Client: The target is a DUF4468 domain-containing protein from Hymenobacter.

Target sequence: MNKFYCSLALIGGAALLGAPAAQAQAAAITGLIISGIAKSQNQFRGPGEFYRKGTFQLANGTWQSGRFYYDWQNLYIADPQNKSKKAPPQRCAIDSLRGFAFGADTFCVVHRFTVPKTGEYIRSGFARKVYRAGNVQANEYTDYQVGLRYANPYTLLCRSDTTVVVPTKPQEMRRLAAYMVQGYPELAAEVLKIKEFQPEDLQRVLGIYSRWQEFNARPK

Starting minibinder: STRIPAEQLGLDLTDPGERERFAHNLARFIKRVVREHGDAAADILAVIGVNLSGLLADVFFRVVHMVLSGRQMRRYNRAARRLEREMARQ

The two are predicted to dock like this:
């Protein structure tokens, strides 16, 4: 097993650089690793072994501590009155929360947007808070479909009751940024000149706009 | 490229008991990889994950998500997406 770890680490690096022979070796080693995992005879401790400690914000704004399991779609909260790790998790109604947090991540509830890749309409979902620029909160919604080997993250720009999904194509992202800051025409013009527009440019541009708005809202 | 389904390895992951036992074994493996390789664990696990298919891929992905920190999982997901693009070009 340890020799396979070392080899897989080296082969994984080469595979990320696009080396086809390394990819073929990675597939062969993967089969051996998974077979070994499948044959292991370990004592099952129950579904509660995956719970994490965190905090939840109730709809009334109150925070409380607890243990939970989050799978990018649903939040399951351990019953504080049942300390058994074998107790089945209970799905938390999304309308009962404003958000939750664990580790370095904080999540909020986001509303009424369409996932670009699938066309699915999301009435309410959970997203990770990424940054704030004035009255705009940037959140990351992660779309997971059963059977995929990865998930699709989307940046959402949330203002009051509106949610905008940030396009991934640089030209489209730049157009959105210019639109978002159109109240500052000089900035919007400069935004349209940015070559190979990146997500970091969006954050920076929104930051500039929010500081300009704040300055203009000051008493003269 | 040829991905490995559960059936190829004699696993019946439609059975809840077998699925839970496998998920527990997998979680122990992933924790060991994280302990031994730190930040590189995400890349190693992504190489494994992209070579799986069907319900095996789903179970692997969910257990990785449950074990890794948020930051490690985001790195895993970036590596897996990059690998998928490379595999699709071949």
């Amino acid at each position: 097993m340890n020799k396979f770890y070392c080899s897989l680490a080296l082969i994984g690096g080469a595979a990320l650089l696009g080396a086809p022979a390394a990819q073929a070796q990675a597939a062969a080693i993967t089969g051996l690793i998974i077979s070994g995992i499948a044959k292991s005879q370990n004592q099952f401790r129950g579904p509660g072994e995956f719970y994490r400690k965190g905090t939840f914000q109730l709809a009334n704004g109150t925070w409380q501590s607890g243990r939970f399991y989050y799978d990018w779609q649903n939040l399951y909260i351990a019953d504080p009155q049942n300390k058994s790790k074998k107790a089945p998790p209970q799905r938390c109604a999304i309308d009962s929360l404003r958000g939750f947090a664990f580790g370095a991540d904080t999540f909020c509830v986001v509303h009424r947007f369409t996932v670009p890749k699938t066309g699915e309409y999301i009435r309410s979902g959970f997203a990770r808070k990424v940054y704030r620029a004035g009255n705009v909160q940037a959140n990351e919604y992660t779309d997971y479909q059963v059977g995929l080997r990865y998930a699709n993250p989307y940046t959402l720009l949330c203002r009051s009751d509106t949610t905008v999904v940030v396009p991934t194509k640089p030209q489209e992202m730049r157009r959105l940024a210019a639109y978002m800051v159109q109240g500052y025409p000089e900035l919007a013009a400069e935004v349209l000149k940015i070559k190979e527009f990146q997500p970091e440019d969006l954050q920076r541009v929104l930051g500039i706009y929010s500081r300009w708005q704040e300055f203009n809202a000051r008493p003269k | 490229s040829t991905r490995i389904p559960a059936e190829q390895l004699g696993l019946d992951l439609t059975d809840p008991g077998e699925r839970e036992r496998f998920a527990h074994n997998l979680a122990r493996f992933i924790k060991r990889v994280v302990r031994e390789h730190g930040d590189a664990a995400a890349d190693i696990l992504a190489v494994i994950g992209v070579n799986l298919s069907g319900l095996l891929a789903d179970v692997f992905f969910r257990v990785v998500h449950m074990v890794l920190s948020g930051r490690q999982m985001r790195r895993y997901n970036r590596a897996a997406r990059r690998l998928e693009r490379e595999m699709a070009r071949q």

Consultant: Every structure and outcome here comes from computer prediction, with no measurement of binding.

Client: What do the binder swaps A23V, D58G and R81Y do together? Ala23 grazes target Phe50, Asp58 hydrogen-bonds to target Tyr144, and Arg81 rests on target Tyr150.

Consultant: Predicted affinity decreases, so the starting design stays. Val23 meets Phe50 more fully and Tyr81 keeps Tyr150, but Gly58 loses the hydrogen bond and may loosen its helix.

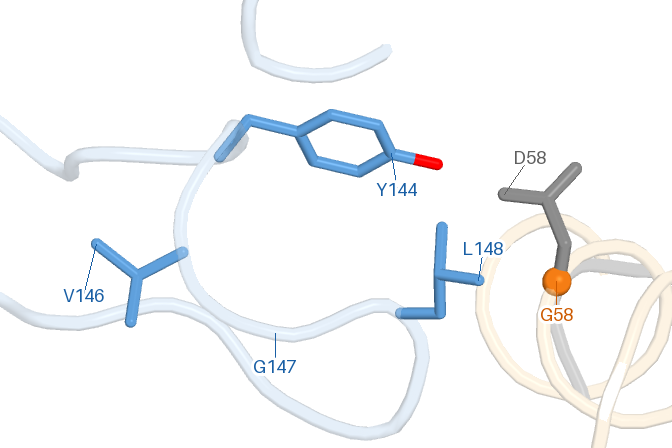
D58G near target Tyr144 and Val146, with the old side chain gray, the new residue orange and target residues blue. Each close-up shows one of several predicted models, with close polar atoms joined by dashes; the discussion ignores those that don't recur across predictions.

Client: What about R21D, I48M and E84M? Arg21 bonds to the target's Ser40 backbone, Ile48 touches its Leu8 and Thr30, and Glu84 forms a salt bridge with its Arg149.

Consultant: This mutant shows a large decrease in predicted affinity. Met48 also reaches target Ile33 and Ile34, but the lost Ser40 bond and salt bridge probably outweigh that.

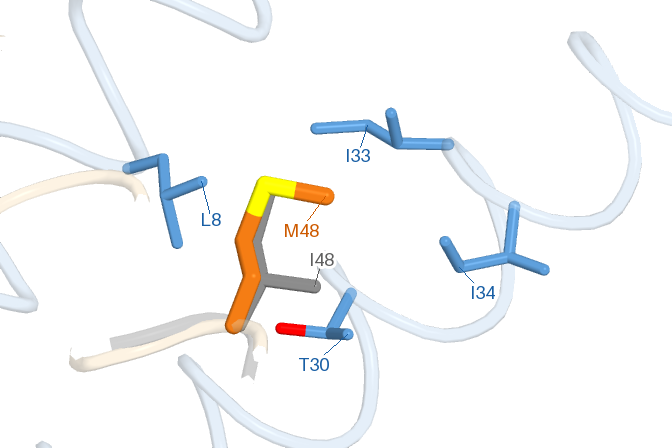
I48M among target Leu8, Thr30, Ile33 and Ile34.

Client: And G70A with N77A? In helix 4, Gly70 skims target Asp105, and Asn77 hydrogen-bonds to the backbone of target Ala151.

Consultant: Predicted affinity decreases sharply. Ala70 meets target Arg128, while Ala77 has no amide to make the hydrogen bond. Crowding at the first site or the missing bond could be responsible.

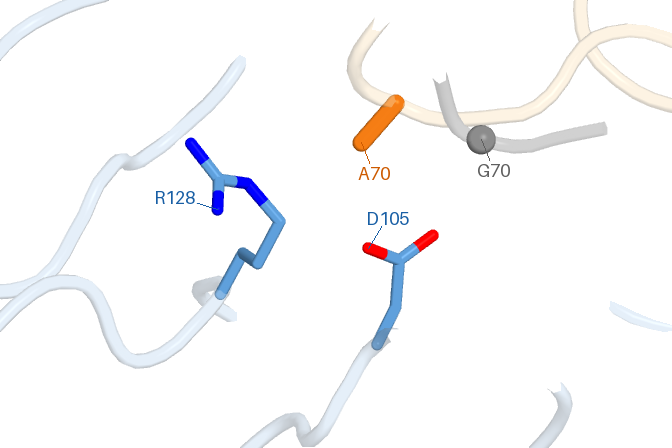
G70A beside target Asp105 and Arg128.

Client: Take L56F, L83F and E86K. Leu56 lies against target Ile34, Leu83 against target Ala15 and Leu16, and Glu86 against target Gly18.

Consultant: Here predicted affinity decreases greatly. Both phenylalanines keep the same partners, and Lys86 bonds to Leu16's backbone. The rings may be too bulky, but the contacts give no clear explanation.

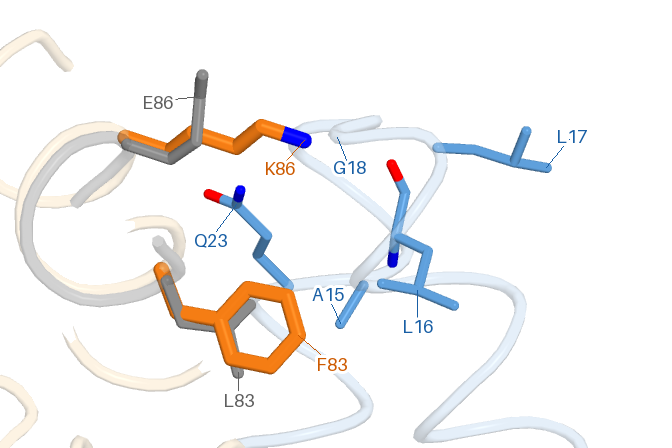
E86K and L83F near target Ala15, Leu16 and Gly18.

Client: How about E20A and L68Y? Glu20 leans on target Phe44, and the backbone of loop residue Leu68 bonds to target Arg52.

Consultant: The pair brings a steep decrease in predicted affinity. Ala20 still touches Phe44, but Tyr68 has no lasting target contact. Its ring may shift the loop.

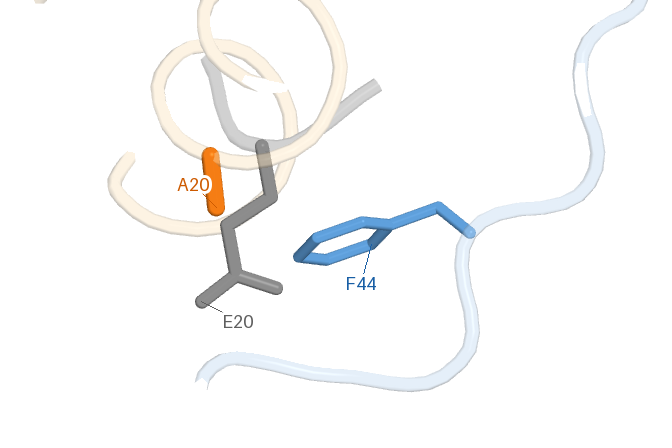
E20A next to target Phe44.

Client: Suppose the swaps are F22Q and G54I. Phe22 covers target Ile34, Ile37 and Ala38, while loop residue Gly54 brushes target Gly147.

Consultant: Predicted affinity decreases by a wide margin. Ile54 presses against Gly147, and Gln22 bonds to Ala38's backbone but leaves both isoleucines. A polar amide probably serves this greasy patch poorly.

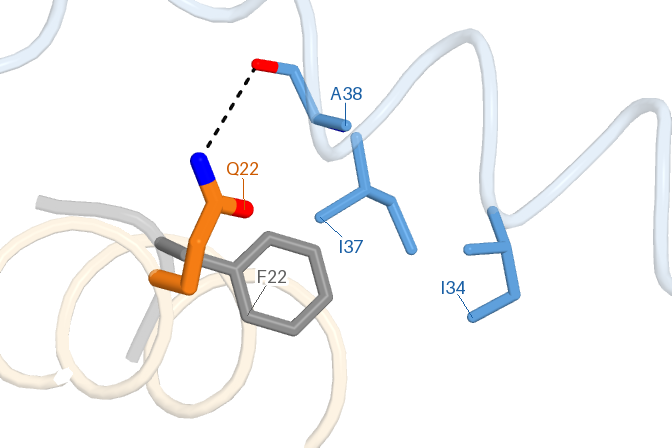
F22Q facing target Ile34, Ile37 and Ala38.

Client: What happens with L11V and N25Q? Leu11 touches target Ala38, and Asn25 hydrogen-bonds to target Asn42 and the backbones of target Ile37 and Ser40.

Consultant: There is a decrease in predicted affinity. Val11 hardly reaches Ala38, and Gln25 rests on Ser40 without those bonds. One extra carbon likely puts the amide out of register.

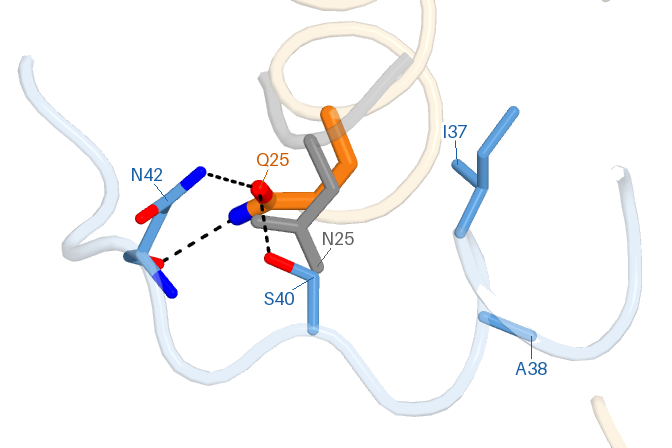
N25Q near target Ile37, Ser40 and Asn42.

Client: And R3D with E84Q? Arg3 sits near the like-charged target Arg149, which is also Glu84's salt-bridge partner.

Consultant: Predicted affinity decreases substantially. Asp3 now pairs with Arg149, while Gln84 bonds to the backbone of target Leu148 instead. As with Met84, losing the charge at 84 may be costly, though neither swap appears alone.

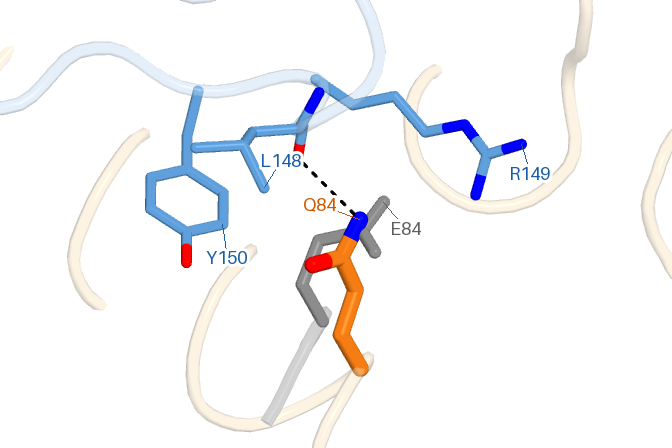
E84Q beside target Leu148, Arg149 and Tyr150.

Client: Consider F61L and Y76H. Phe61 nestles among target Trp72, Tyr144, Arg149, Tyr150 and Ala151, and Tyr76 only grazes Arg149.

Consultant: For this mutant, predicted affinity decreases. His76 stays marginal, and Leu61 loses Trp72 and Ala151, suggesting that leucine underfills this aromatic pocket.

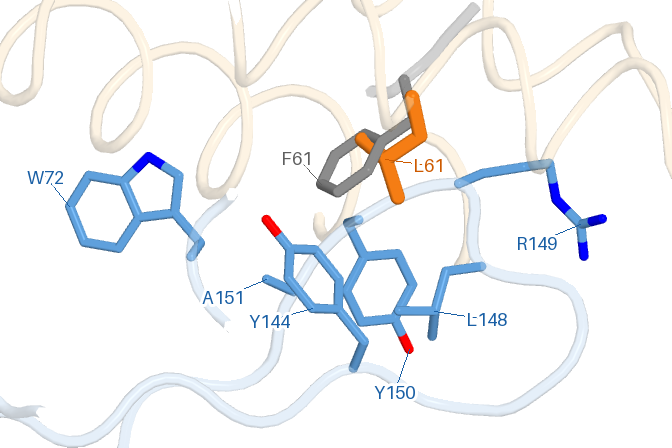
F61L among target Trp72, Tyr144, Arg149 and Tyr150.

Client: What of L9F, F61Y and A79L? Leu9 touches target Ile34, Phe61 occupies that same pocket, and Ala79 scarcely reaches target Leu16.

Consultant: Predicted affinity increases, making this the best design so far, and all three swaps carry forward. Phe9 spreads over target Gly31, Ile34 and Ser35, Tyr61 adds a hydrogen bond to Trp72, and Leu79 settles against Leu16. Fuller surface coverage probably helps, but no single swap can take the credit.

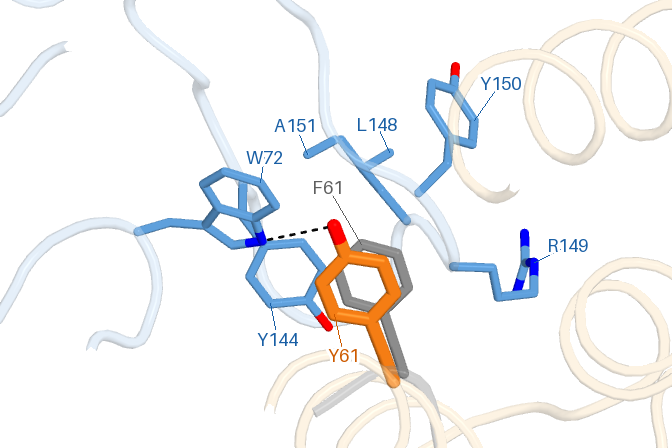
F61Y among target Trp72, Tyr144, Arg149 and Tyr150.

Client: On that design, what do F29L and G70A do? Phe29 spans target Tyr5, Ile33 and Ile37, and Gly70 lies lightly against target Arg52 and Asp105.

Consultant: They cause a large decrease in predicted affinity. Leu29 keeps only Ile37, probably leaving a hydrophobic gap. Ala70 again meets target Arg128, so it remains a suspect too.

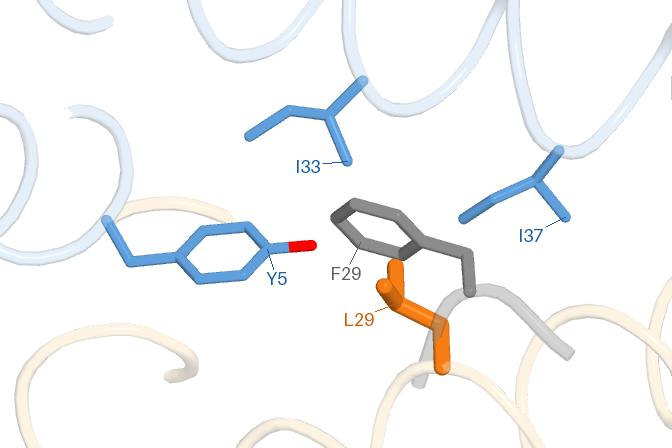
F29L facing target Tyr5, Ile33 and Ile37.

Client: How do L52S, S53A and Y76A fare? Loop residue Leu52 touches target Ile34 and bonds through its backbone to target Arg149, which Ser53 and Tyr76 both brush.

Consultant: Predicted affinity decreases heavily. Ser52 loses both interactions and merely skims target Thr30, and neither alanine holds a target contact. The loop has probably lost a hydrophobic anchor.

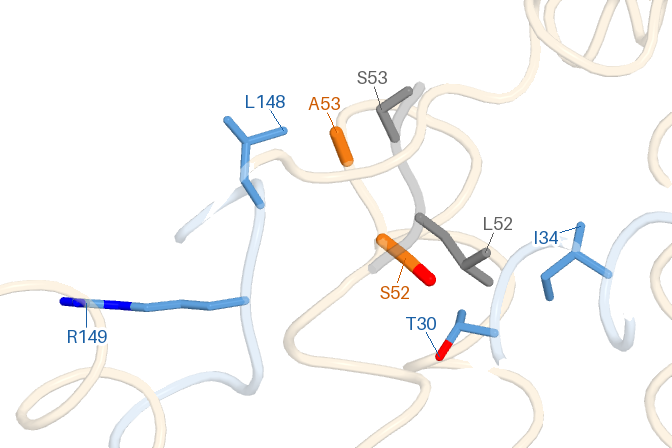
L52S and S53A near target Thr30, Ile34 and Arg149.

Client: And R32E with L68I? Arg32 now hydrogen-bonds to target Asn2, and Leu68 has its backbone bond to target Arg52.

Consultant: An increase in predicted affinity makes this the best design so far, with both swaps kept. Glu32 has no stable target partner and Ile68 only grazes Arg52, although binder Asn25 regains a bond to target Ile37 that was lost with the previous accepted swaps. The cause is unclear. Since Ile68 also lacks the Arg52 bond, that loss alone is unlikely to explain the Tyr68 mutant.

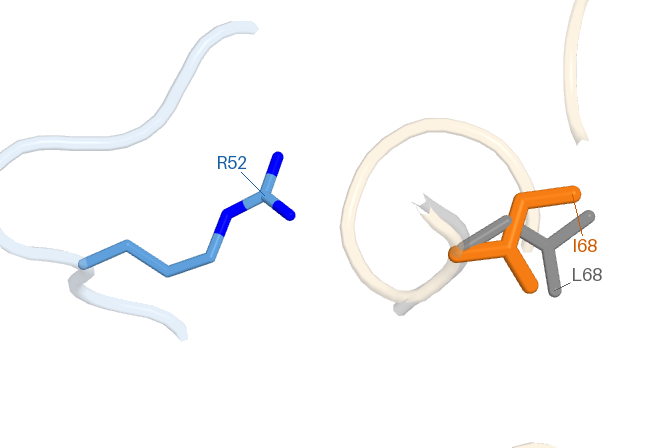
L68I beside target Arg52.

Client: From there, what about A23V and M87F? Ala23 only brushes target Phe50, and Met87 does the same to target Gln23.

Consultant: Predicted affinity decreases steeply. Val23 again sits against Phe50, and Phe87 remains peripheral. Binder Asn25 loses its bond to target Asn42, so the extra bulk may nudge helix 1, though this is uncertain.

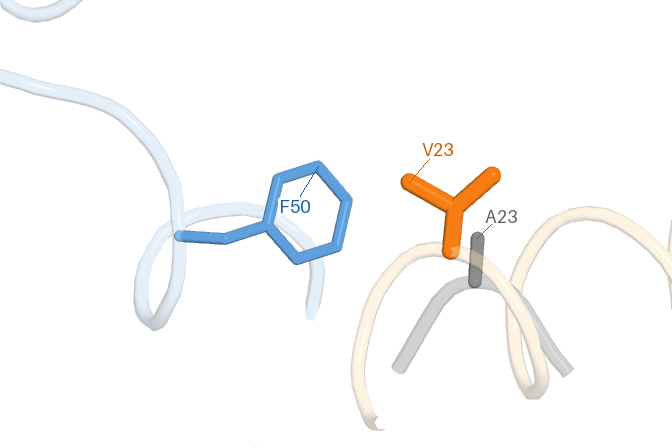
A23V next to target Phe50.

Client: What comes of G49W, D58H and Q90S? Gly49 grazes target Arg149. Asp58 bonds to the target's Tyr144 and Gly147 backbone and touches its Val146, while Gln90 skims its Gly18, Pro20 and Gln23.

Consultant: The result is a large decrease in predicted affinity. Trp49 lies on target Arg149 and Tyr150, Ser90 loses contact, and His58 trades its partners for the backbone of target Leu148. As with Gly58, losing the aspartate's bonds may matter, and tryptophan may crowd the site.

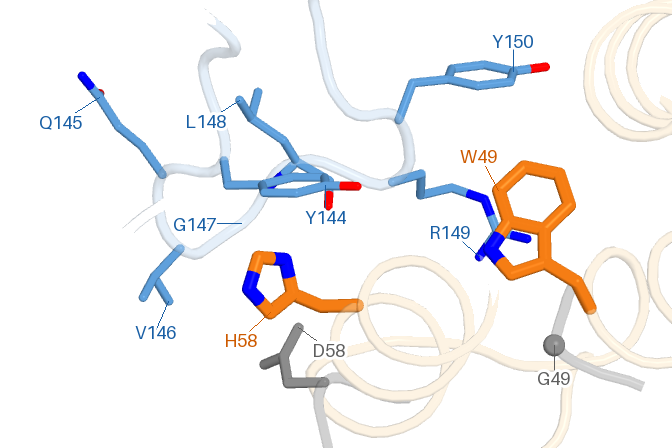
D58H and G49W near target Tyr144, Gly147, Leu148, Arg149 and Tyr150.

Client: Which design is best overall?

Consultant: The one carrying L9F, R32E, F61Y, L68I and A79L. Its predicted affinity increases over the start, and its interface is modelled with confidence.

Final sequence: STRIPAEQFGLDLTDPGERERFAHNLARFIKEVVREHGDAAADILAVIGVNLSGLLADVFYRVVHMVISGRQMRRYNRLARRLEREMARQ

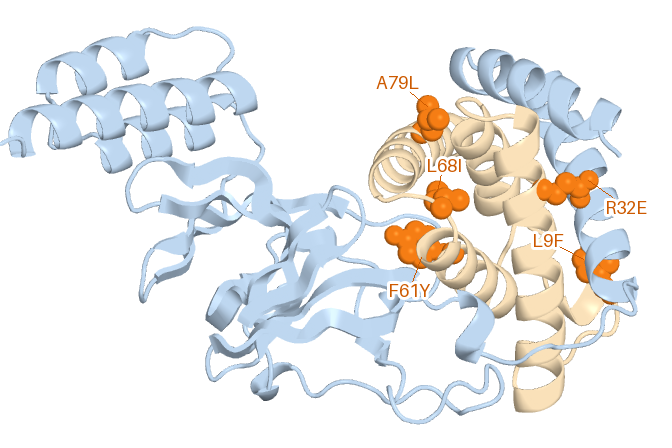
The final complex, with the target pale blue, the binder pale orange and side chains that differ from the start as orange spheres.

Client: So what does this target want from a binder?

Consultant: The predictions favor large hydrophobic side chains along the target's helix around Ile33, Ile34 and Ile37, supplied by binder Phe9, Phe22, Phe29 and Leu52. They also favor leucine at binder position 79 against target Leu16, and an aromatic ring at 61 between target Trp72, Tyr144 and Tyr150. The final model lacks Tyr61's hydrogen bond, so filling that pocket looks like the steadier feature.

The favored polar contacts are binder Asn25 to target Ser40 and Asn42, Asp58 to target Tyr144, Asn77 to target Ala151's backbone, and Glu84 to target Arg149.

Because the swaps come in groups, each assignment is an inference. Still, the predictions argue against shrinking the hydrophobic anchors or making them polar, replacing those polar partners, or adding bulk at binder positions 23 and 70.